The target is an adhesin from Pseudoteredinibacter isoporae.

Target sequence: MKTKAILLVLATLLAGQSFATGKRNPGMICAENQFIEQLEFGYITNIQGGPDHGSAVLVHLSNGISVPLNYRFNANDRQGKAIIDALTLAFFSQRKVTLIDHYSNNCDDFDQLILPSP

Starting antibody Fv, with VH and VL each numbered sequentially: VH: QVKLVQSGAEVKKPGASVKVSCKASGYTLTFYYLAWVRQAPGQGLEWIGEINPKSGKTNYAQKFQGRATMTADTSTSTVYMELSSLRSEDTAVYYCARLNQPTLILFVWGQGTTVTVSS VL: DIQMTQSPSSLSASVGDRVTITCQASQDISNKLNWYQQKPGKAPKLLIYYAEYLQSGVPSRFSGSGSGTDYTFTISSLQPEDIATYYCQQSYSYPLTFGGGTKVEIK

A model of the two together, with the target as the first chain:
């Protein structure tokens, strides 16, 4: 049940991109199966995409990579709240996360969080 | 606005060392790995190695092990690559590039630094 | 080390022509192959990743295909701004290795 639900969510997100016909946008993997070492919220400078007036989210990973949440889905957005809740749960439960960027496919930020099964 | 700016051209004699800098702007240096790639005149691209600027951990291609040294200065948002015991074969344009480590894809390339080794 | 054999080393074609470049790996690289464009005097730019997916902002006339050891890069209708050298790069394992490049010119 959980595996099928994860596949449906992934397919929906991939199909939502404005790609040319026939191909899904798989996005770019920014972090794969990493622990969250630190979460930062609020006013954070030097995040790609300009200043964020208290809504920024930055994820620091155990492999030394840090990736900000896409500002379209951060603390002041409905979809961002769900992602933030999942990040917080993964952090406190020490679950691995995978972060993916579909918007610019370069990992300046991420827009998808995957929590692998235990 | 995200970019990597490299130091200027260098001319060196065989046996000398060269140190090339790569300054990150528009993003935080310690968030991403950074790789070095070189291109000899009229030739293809050759990966030298990579550094995690946060930890200072490096990974060098075997060909450059013992000759290449990569370091990071987080206070100036700058990575350095030093190549020692230079030979004429080291004449090349040296690029830094932001490495997406999980996929080993190179983004955000610097403008390149020409290093000429001539006797 | 994984050797990448790219062909042809150069080609000339007319505006509007279909251009095809091939890249062969010395072992199966499981579609972990990227294509870069390098214009004269410039740094390389990523066009295609995972053998077939266009990077954001890349025109749809560029495409990639292949699997295993054999990969193909195609420009469906060559444009004047496509004058460049094109490189494949495997991202399957360290060390990262590149094809020898294909210089594309317009007649």
């Amino acid at each position: 049940m959980k595996t099928k639900a994860i596949l449906l969510v992934l397919a929906t997100l991939l199909a939502g991109q404005s790609f040319a016909t026939g191909k899904r946008n798989p996005g770019m993997i920014c972090a794969e199966n990493q622990f969250i070492e630190q979460l930062e919220f609020g006013y954070i400078t030097n995040i790609q995409g300009g200043p964020d007036h208290g809504s920024a989210v930055l994820v620091h990973l155990s492999n030394g990579i840090s990736v900000p949440l896409n500002y379209r889905f951060n603390a002041n957005d409905r979809q961002g709240k769900a992602i933030i809740d999942a990040l917080t749960l993964a952090f406190f439960s020490q679950r691995k996360v995978t972060l993916i960027d579909h918007y610019s496919n370069n990992c300046d930020d991420f827009d998808q969080l995957i929590l692998p099964s235990p | 606005q995200v970019k990597l700016v490299q130091s200027g051209a260098e001319v060196k004699k065989p046996g000398a060392s060269v140190k090339v800098s790569c300054k990150a702007s528009g993003y935080t240096l310690t968030f991403y790995y950074l790789a070095w790639v070189r291109q000899a005149p009229g030739q293809g691209l050759e990966w030298i190695g990579e550094i995690n600027p946060k930890s200072g951990k490096t990974n060098y291609a075997q060909k450059f092990q013992g000759r290449a040294t990569m370091t990071a200065d987080t206070s100036t948002s700058t990575v350095y690559m030093e190549l020692s015991s230079l030979r004429s074969e080291d004449t090349a344009v040296y690029y830094c590039a932001r490495l997406n480590q999980p996929t080993l894809i190179l983004f955000v390339w610097g403008q390149g630094t020409t290093v000429t080794v001539s006797s | 080390d994984i050797q990448m054999t790219q062909s042809p080393s150069s080609l000339s074609a007319s505006v509007g022509d279909r251009v095809t470049i091939t890249c062969q790996a010395s072992q199966d690289i499981s579609n972990k192959l990227n294509w870069y464009q390098q214009k004269p005097g410039k740094a390389p730019k990523l066009l295609i990743y995972y053998a077939e997916y266009l990077q954001s902002g890349v025109p749809s006339r560029f495409s990639g295909s292949g699997s295993g050891t054999d990969y193909t890069f195609t420009i469906s209708s060559l444009q004047p701004e496509d004058i460049a050298t094109y490189y494949c790069q495997q991202s399957y394992s360290y060390p990262l290795t590149f094809g020898g490049g294909t210089k594309v010119e317009i007649k």

All structures and binding effects here are computed predictions that experiments would need to confirm.

## Round 1: VH F31W, VL Y50W and VL Q55M

VH Phe31, in CDR-H1, packs against target Leu58, His60 and Ser66. In CDR-L2, VL Tyr50 only grazes target residues 27–29, while VL Gln55 hydrogen-bonds to the backbone of target Ser104 and Asn105. Together, the mutations are predicted to strengthen binding, and this design becomes the parent.

VH Trp31 keeps a backbone hydrogen bond to Ser66 and trades His60 for Ile44, Ile47 and Pro68. VL Trp50 settles against Pro26 and Ile29, and VL Met55 against Asn105 and Asn106. The larger rings plausibly bury more nonpolar surface, though the credit cannot be divided.

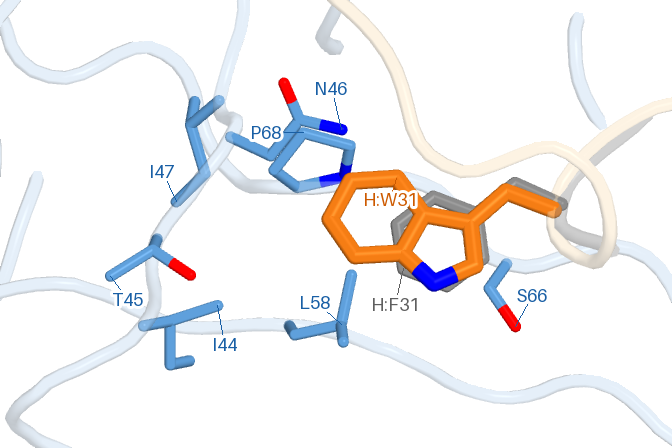
VH F31W near target Ile44, Ile47, Leu58, Ser66 and Pro68, with the old side chain gray, the new one orange and the target blue. Only one of the repeated predictions is pictured each time, with dashes for its possible hydrogen bonds; some don't hold up in repeat predictions, and the text doesn't count them.

## Round 2: VH K54Q

VH Lys54, in CDR-H2, rests on target Gly64. Glutamine brings a large predicted loss, with no reliable pose for the complex. That modest contact hardly explains it, but lysine pairs with target Glu37 in the starting design, so its charge may matter.

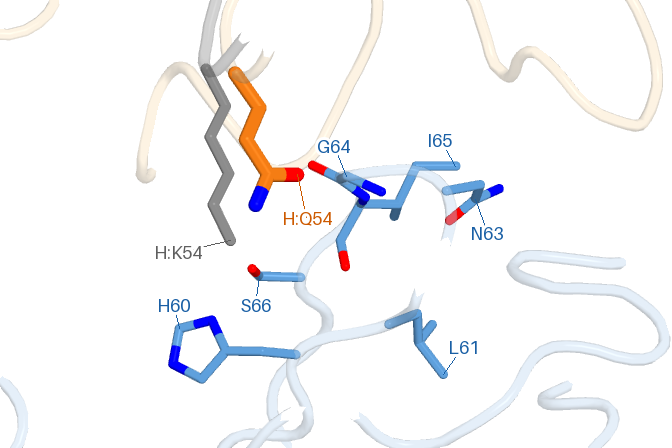
VH K54Q overlaid on the parent's pose, near target His60, Asn63 and Gly64.

## Round 3: VH F107K, VL Y53I and VL S56H

VH Phe107, in CDR-H3, lies against target Met28 and Asn106. VL Tyr53 covers target Pro26, and VL Ser56 hydrogen-bonds to target Tyr103 and Asn105. The combination is predicted to weaken binding sharply, and no dependable pose emerges. Putting a charge against Met28 could be costly, but any of the three might be responsible.

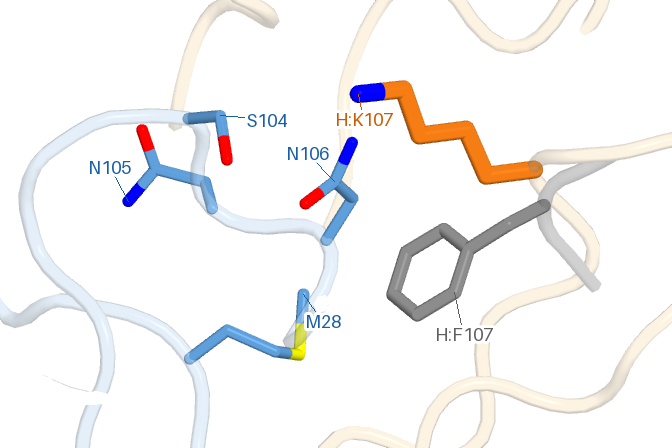
VH F107K overlaid on the parent's pose, beside target Met28 and Asn106.

## Round 4: VH Y32H

VH Tyr32, in CDR-H1, hydrogen-bonds to the backbone of target Cys107 and Asp108. Histidine gives a predicted gain and is carried forward.

It gives up those bonds and merely brushes Ser66 and Cys107, while VH Trp31 picks up target Asn46. A smaller ring may let its neighbor settle better, although the contacts offer no firm explanation.

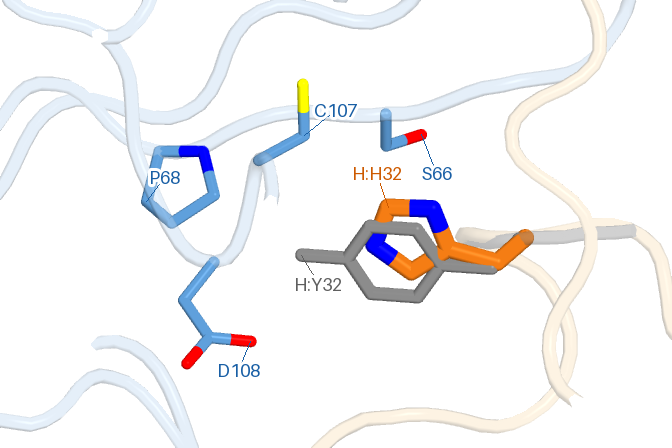
VH Y32H near target Ser66, Pro68, Cys107 and Asp108.

## Round 5: VH R98K

At the base of CDR-H3, VH Arg98 forms a salt bridge with target Asp108 and a hydrogen bond to the backbone of target Asn106. Lysine is predicted to weaken binding greatly.

The salt bridge survives, but the hydrogen bond goes, as do the contacts of VH Thr28 and Trp31 with target Asn46. Charge alone seems insufficient: arginine's broad guanidinium group can hold both partners at once.

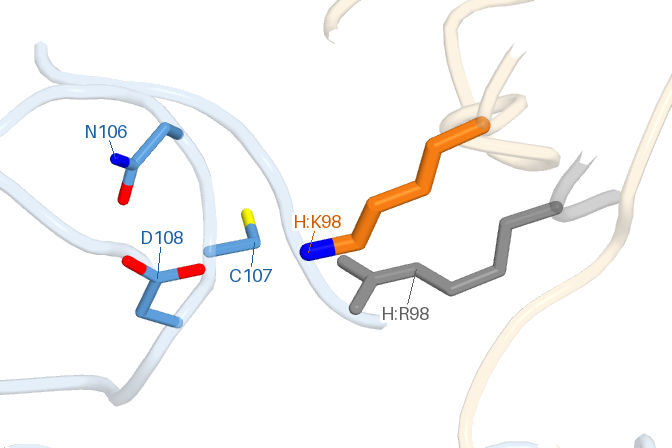
VH R98K beside target Asn106, Cys107 and Asp108.

## Round 6: VH F107N

This time VH Phe107, the ring against target Met28 and Asn106, changes alone. The result is a predicted loss, so phenylalanine stays.

Asparagine finds a hydrogen bond to the Asn106 backbone but leaves Met28, and VL Ser56 loses its hydrogen bonds to the target. The new polar contact probably cannot repay the lost packing on methionine.

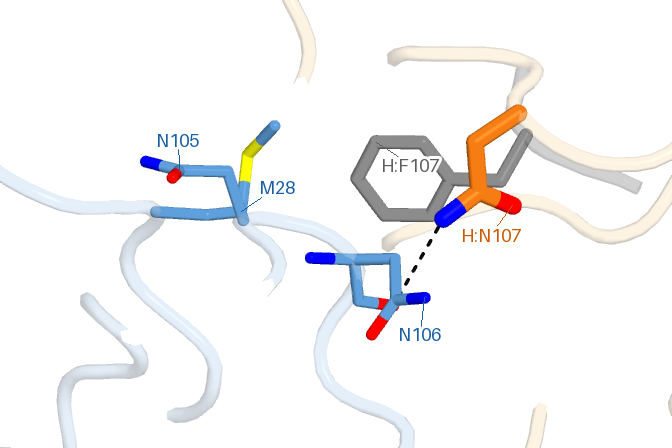
VH F107N beside target Met28, Asn105 and Asn106.

## Round 7: VH S55K

VH Ser55, in CDR-H2, has no lasting contact with the target. Lysine is predicted to strengthen binding and joins the parent.

It forms a salt bridge with target Glu37 and packs on Gly64. Nearby, VH Asn52 engages Gly64 and VH Lys54 hydrogen-bonds to His60, although VL Met55 loses its packing. A long, positive side chain likely reaches an acidic partner that serine cannot.

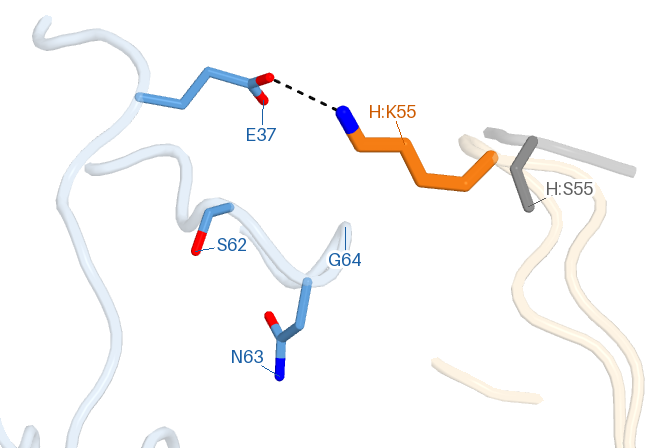
VH S55K near target Glu37, Ser62, Asn63 and Gly64.

## Round 8: VH P102V

VH Pro102, in CDR-H3, nestles against target Ile29, Cys30 and Ile65. With valine, the predicted loss is large.

Valine keeps Ile29 but shifts toward Ala31 and Glu32, leaving Cys30 and Ile65. VH Tyr33 and Lys54 also lose hydrogen bonds to the target. Proline's compact, rigid ring may hold the loop in a shape that fits this patch.

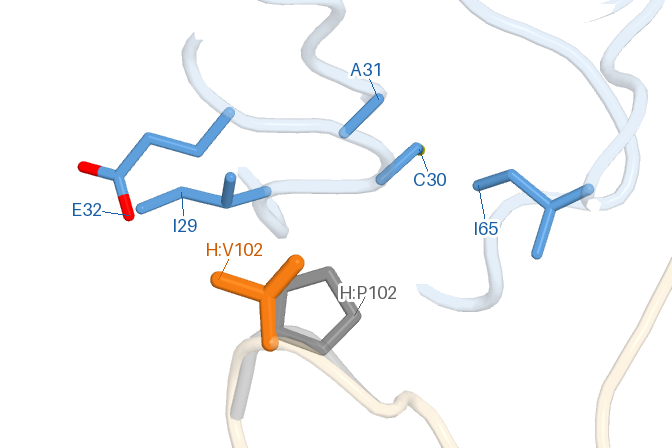
VH P102V near target residues Ile29 to Glu32 and Ile65.

## Round 9: VH Y33E

VH Tyr33, in CDR-H1, packs on target Ile65 and hydrogen-bonds to the backbone of target Asn63. Glutamate leaves predicted binding essentially unchanged, and the parent stands.

It only skims Ile65, but VH Asn52 moves from Gly64 to take over the bond to Asn63, and VH His32 engages Cys107. These rearrangements may offset the missing ring.

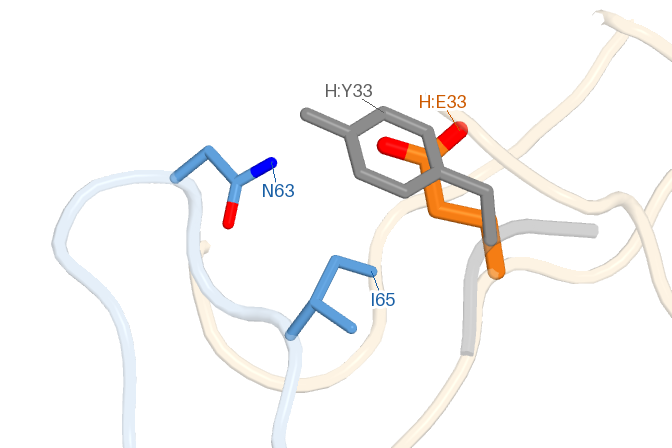
VH Y33E beside target Asn63 and Ile65.

## Round 10: VH W31F, H32F and K55S

VH Trp31 spans target Asn46, Ile47, Leu58, Ser66 and Pro68. VH His32 lightly touches target Cys107, and VH Lys55 pairs with target Glu37. Changing all three is predicted to weaken binding substantially.

VH Phe32 packs on Cys107, but VH Phe31 loses Asn46, Ile47 and the backbone bond to Ser66, and VH Ser55 gives up the salt bridge. Round 7 suggests that removing the lysine explains part of the loss.

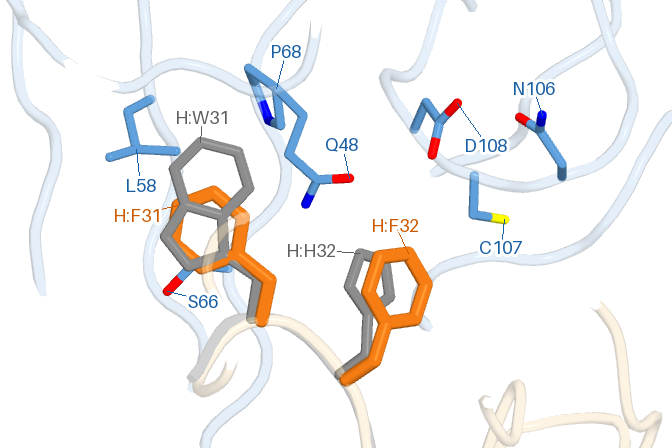
VH W31F and H32F near target Leu58, Ser66, Pro68 and Cys107.

## Round 11: VH Y33R

VH Tyr33, which contacts target Asn63 and Ile65, now becomes arginine. This mutation is predicted to weaken binding.

Arginine makes only a glancing contact with Asn63, and VH Asn52 and Lys54 lose their bonds to target Gly64 and His60. Glutamate gives up those bonds too, so the contacts do not settle the difference. Extra positive charge near the CDR-H2 lysines may be unfavorable.

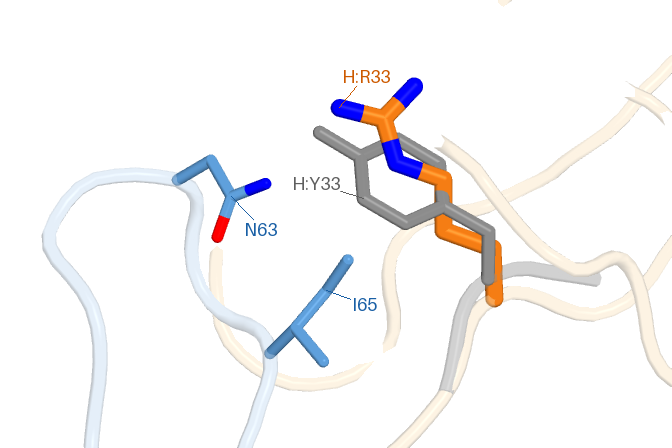
VH Y33R beside target Asn63 and Ile65.

## Round 12: VH W31L, P102L and I105R

VH Trp31 covers the target patch around Ile47 and Leu58. In CDR-H3, VH Pro102 meets target Ile29, Cys30 and Ile65, and VH Ile105 touches target Met28. The trio produces a large predicted loss, and the complex has no convincing pose. Several nonpolar contacts are altered at once, so no single mutation can be blamed.

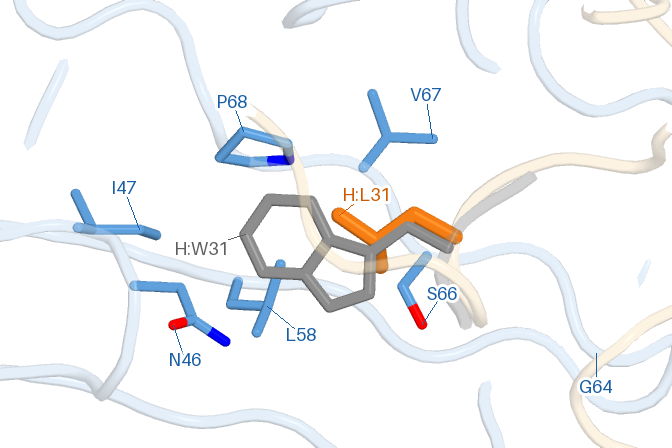
VH W31L overlaid on the parent's pose, near target Ile47, Leu58, Ser66 and Pro68.

## Round 13: VH W31D

Here VH Trp31, with its broad contact across target Ile47, Leu58 and Pro68, is the only residue changed. Aspartate is predicted to weaken binding severely.

Only the contact with Ser66 remains, including the backbone hydrogen bond. A short, charged side chain presumably leaves the greasy patch uncovered, and the backbone bond cannot compensate.

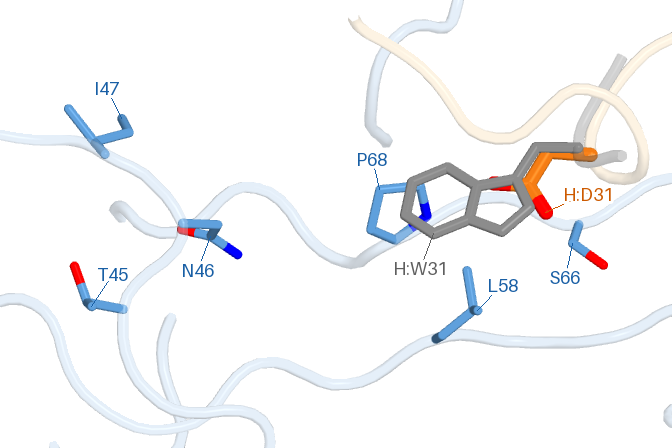
VH W31D near target Asn46, Ile47, Leu58, Ser66 and Pro68.

## Round 14: VH R98L

VH Arg98, which links target Asn106 and Asp108, becomes leucine. A large predicted loss follows, with no trustworthy pose. Leucine's side chain can form neither the salt bridge nor the hydrogen bond, which supports the idea from round 5 that this site needs arginine's full chemistry.

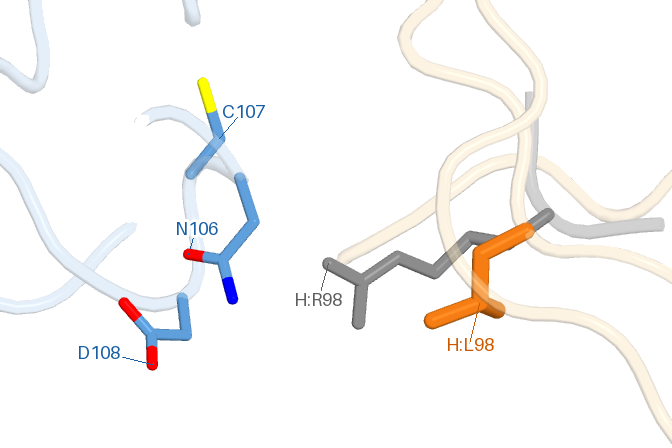
VH R98L near target Asn106, Cys107 and Asp108.

## Round 15: VL Y49F

The framework residue VL Tyr49 packs on target Pro26 and Met28, and hydrogen-bonds to target Asn105 and the Gly27 backbone. Removing its hydroxyl makes little predicted difference, so the parent is kept.

Phenylalanine loses the hydrogen bonds but packs against Met28 and Asn105. The ring appears to do most of the work.

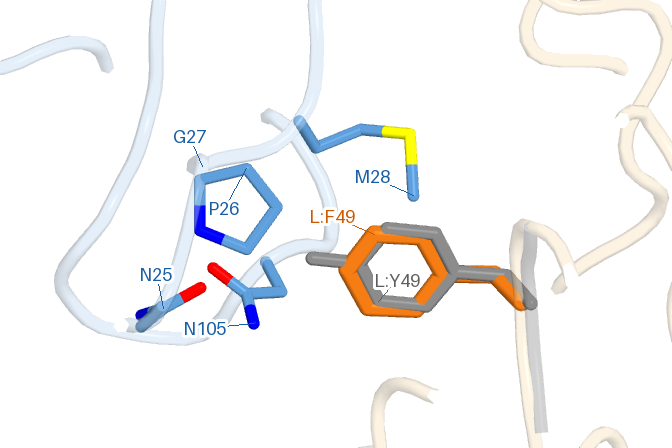
VL Y49F near target Pro26, Gly27, Met28 and Asn105.

## Round 16: VH P102H

Histidine replaces VH Pro102, which sits against target Ile29, Cys30 and Ile65. The outcome is a predicted loss.

Histidine hydrogen-bonds to Asn63 and the Glu32 backbone and packs on Ala31 and Gln34, but leaves all of proline's partners. As with valine, moving away from Cys30 and Ile65 seems to cost more than the new contacts return.

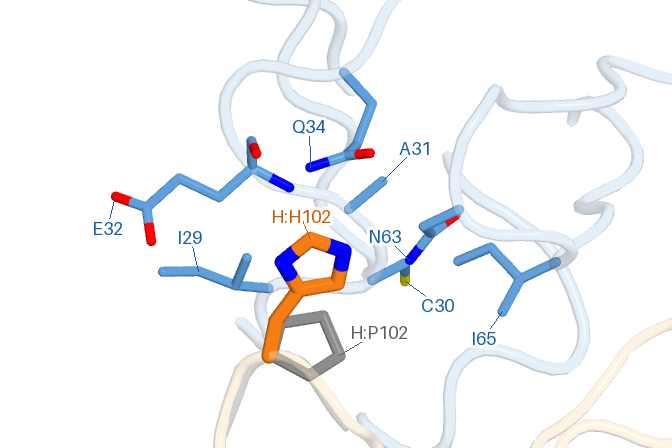
VH P102H near target Ile29, Cys30, Glu32, Gln34, Asn63 and Ile65.

## The final design

The best design is the one from round 7, carrying VH F31W, Y32H and S55K with VL Y50W and Q55M. It is predicted to bind far more strongly than the starting antibody, and its interface is modelled with confidence.

Final sequence: VH: QVKLVQSGAEVKKPGASVKVSCKASGYTLTWHYLAWVRQAPGQGLEWIGEINPKKGKTNYAQKFQGRATMTADTSTSTVYMELSSLRSEDTAVYYCARLNQPTLILFVWGQGTTVTVSS VL: DIQMTQSPSSLSASVGDRVTITCQASQDISNKLNWYQQKPGKAPKLLIYWAEYLMSGVPSRFSGSGSGTDYTFTISSLQPEDIATYYCQQSYSYPLTFGGGTKVEIK

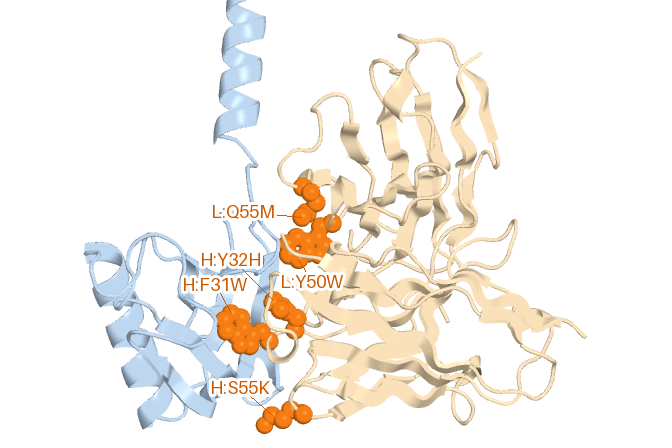
The final complex, with the target pale blue, the antibody pale orange and the side chains that differ from the start as orange spheres.

## What this target wants

The predictions favor a large aromatic at VH 31 to cover target Ile47, Leu58 and Pro68, proline at VH 102 against Cys30 and Ile65, and phenylalanine at VH 107 on Met28. Aromatic rings at VL 49, 50 and 53 cover the neighboring stretch from Pro26 to Ile29, though VL 50 and 53 are never varied alone.

They also favor well-placed positive charges: arginine at VH 98 for target Asp108 and the Asn106 backbone, and lysines at VH 54 and 55 near target Glu37. Histidine does better than tyrosine at VH 32, while VH 33 tolerates glutamate and VL 49 can spare its hydroxyl.

The predictions argue against small polar or charged residues on the nonpolar patches, arginine at VH 33, and replacing VH Lys54, Arg98 or Pro102. Even a swap as mild as arginine to lysine can carry a large predicted cost.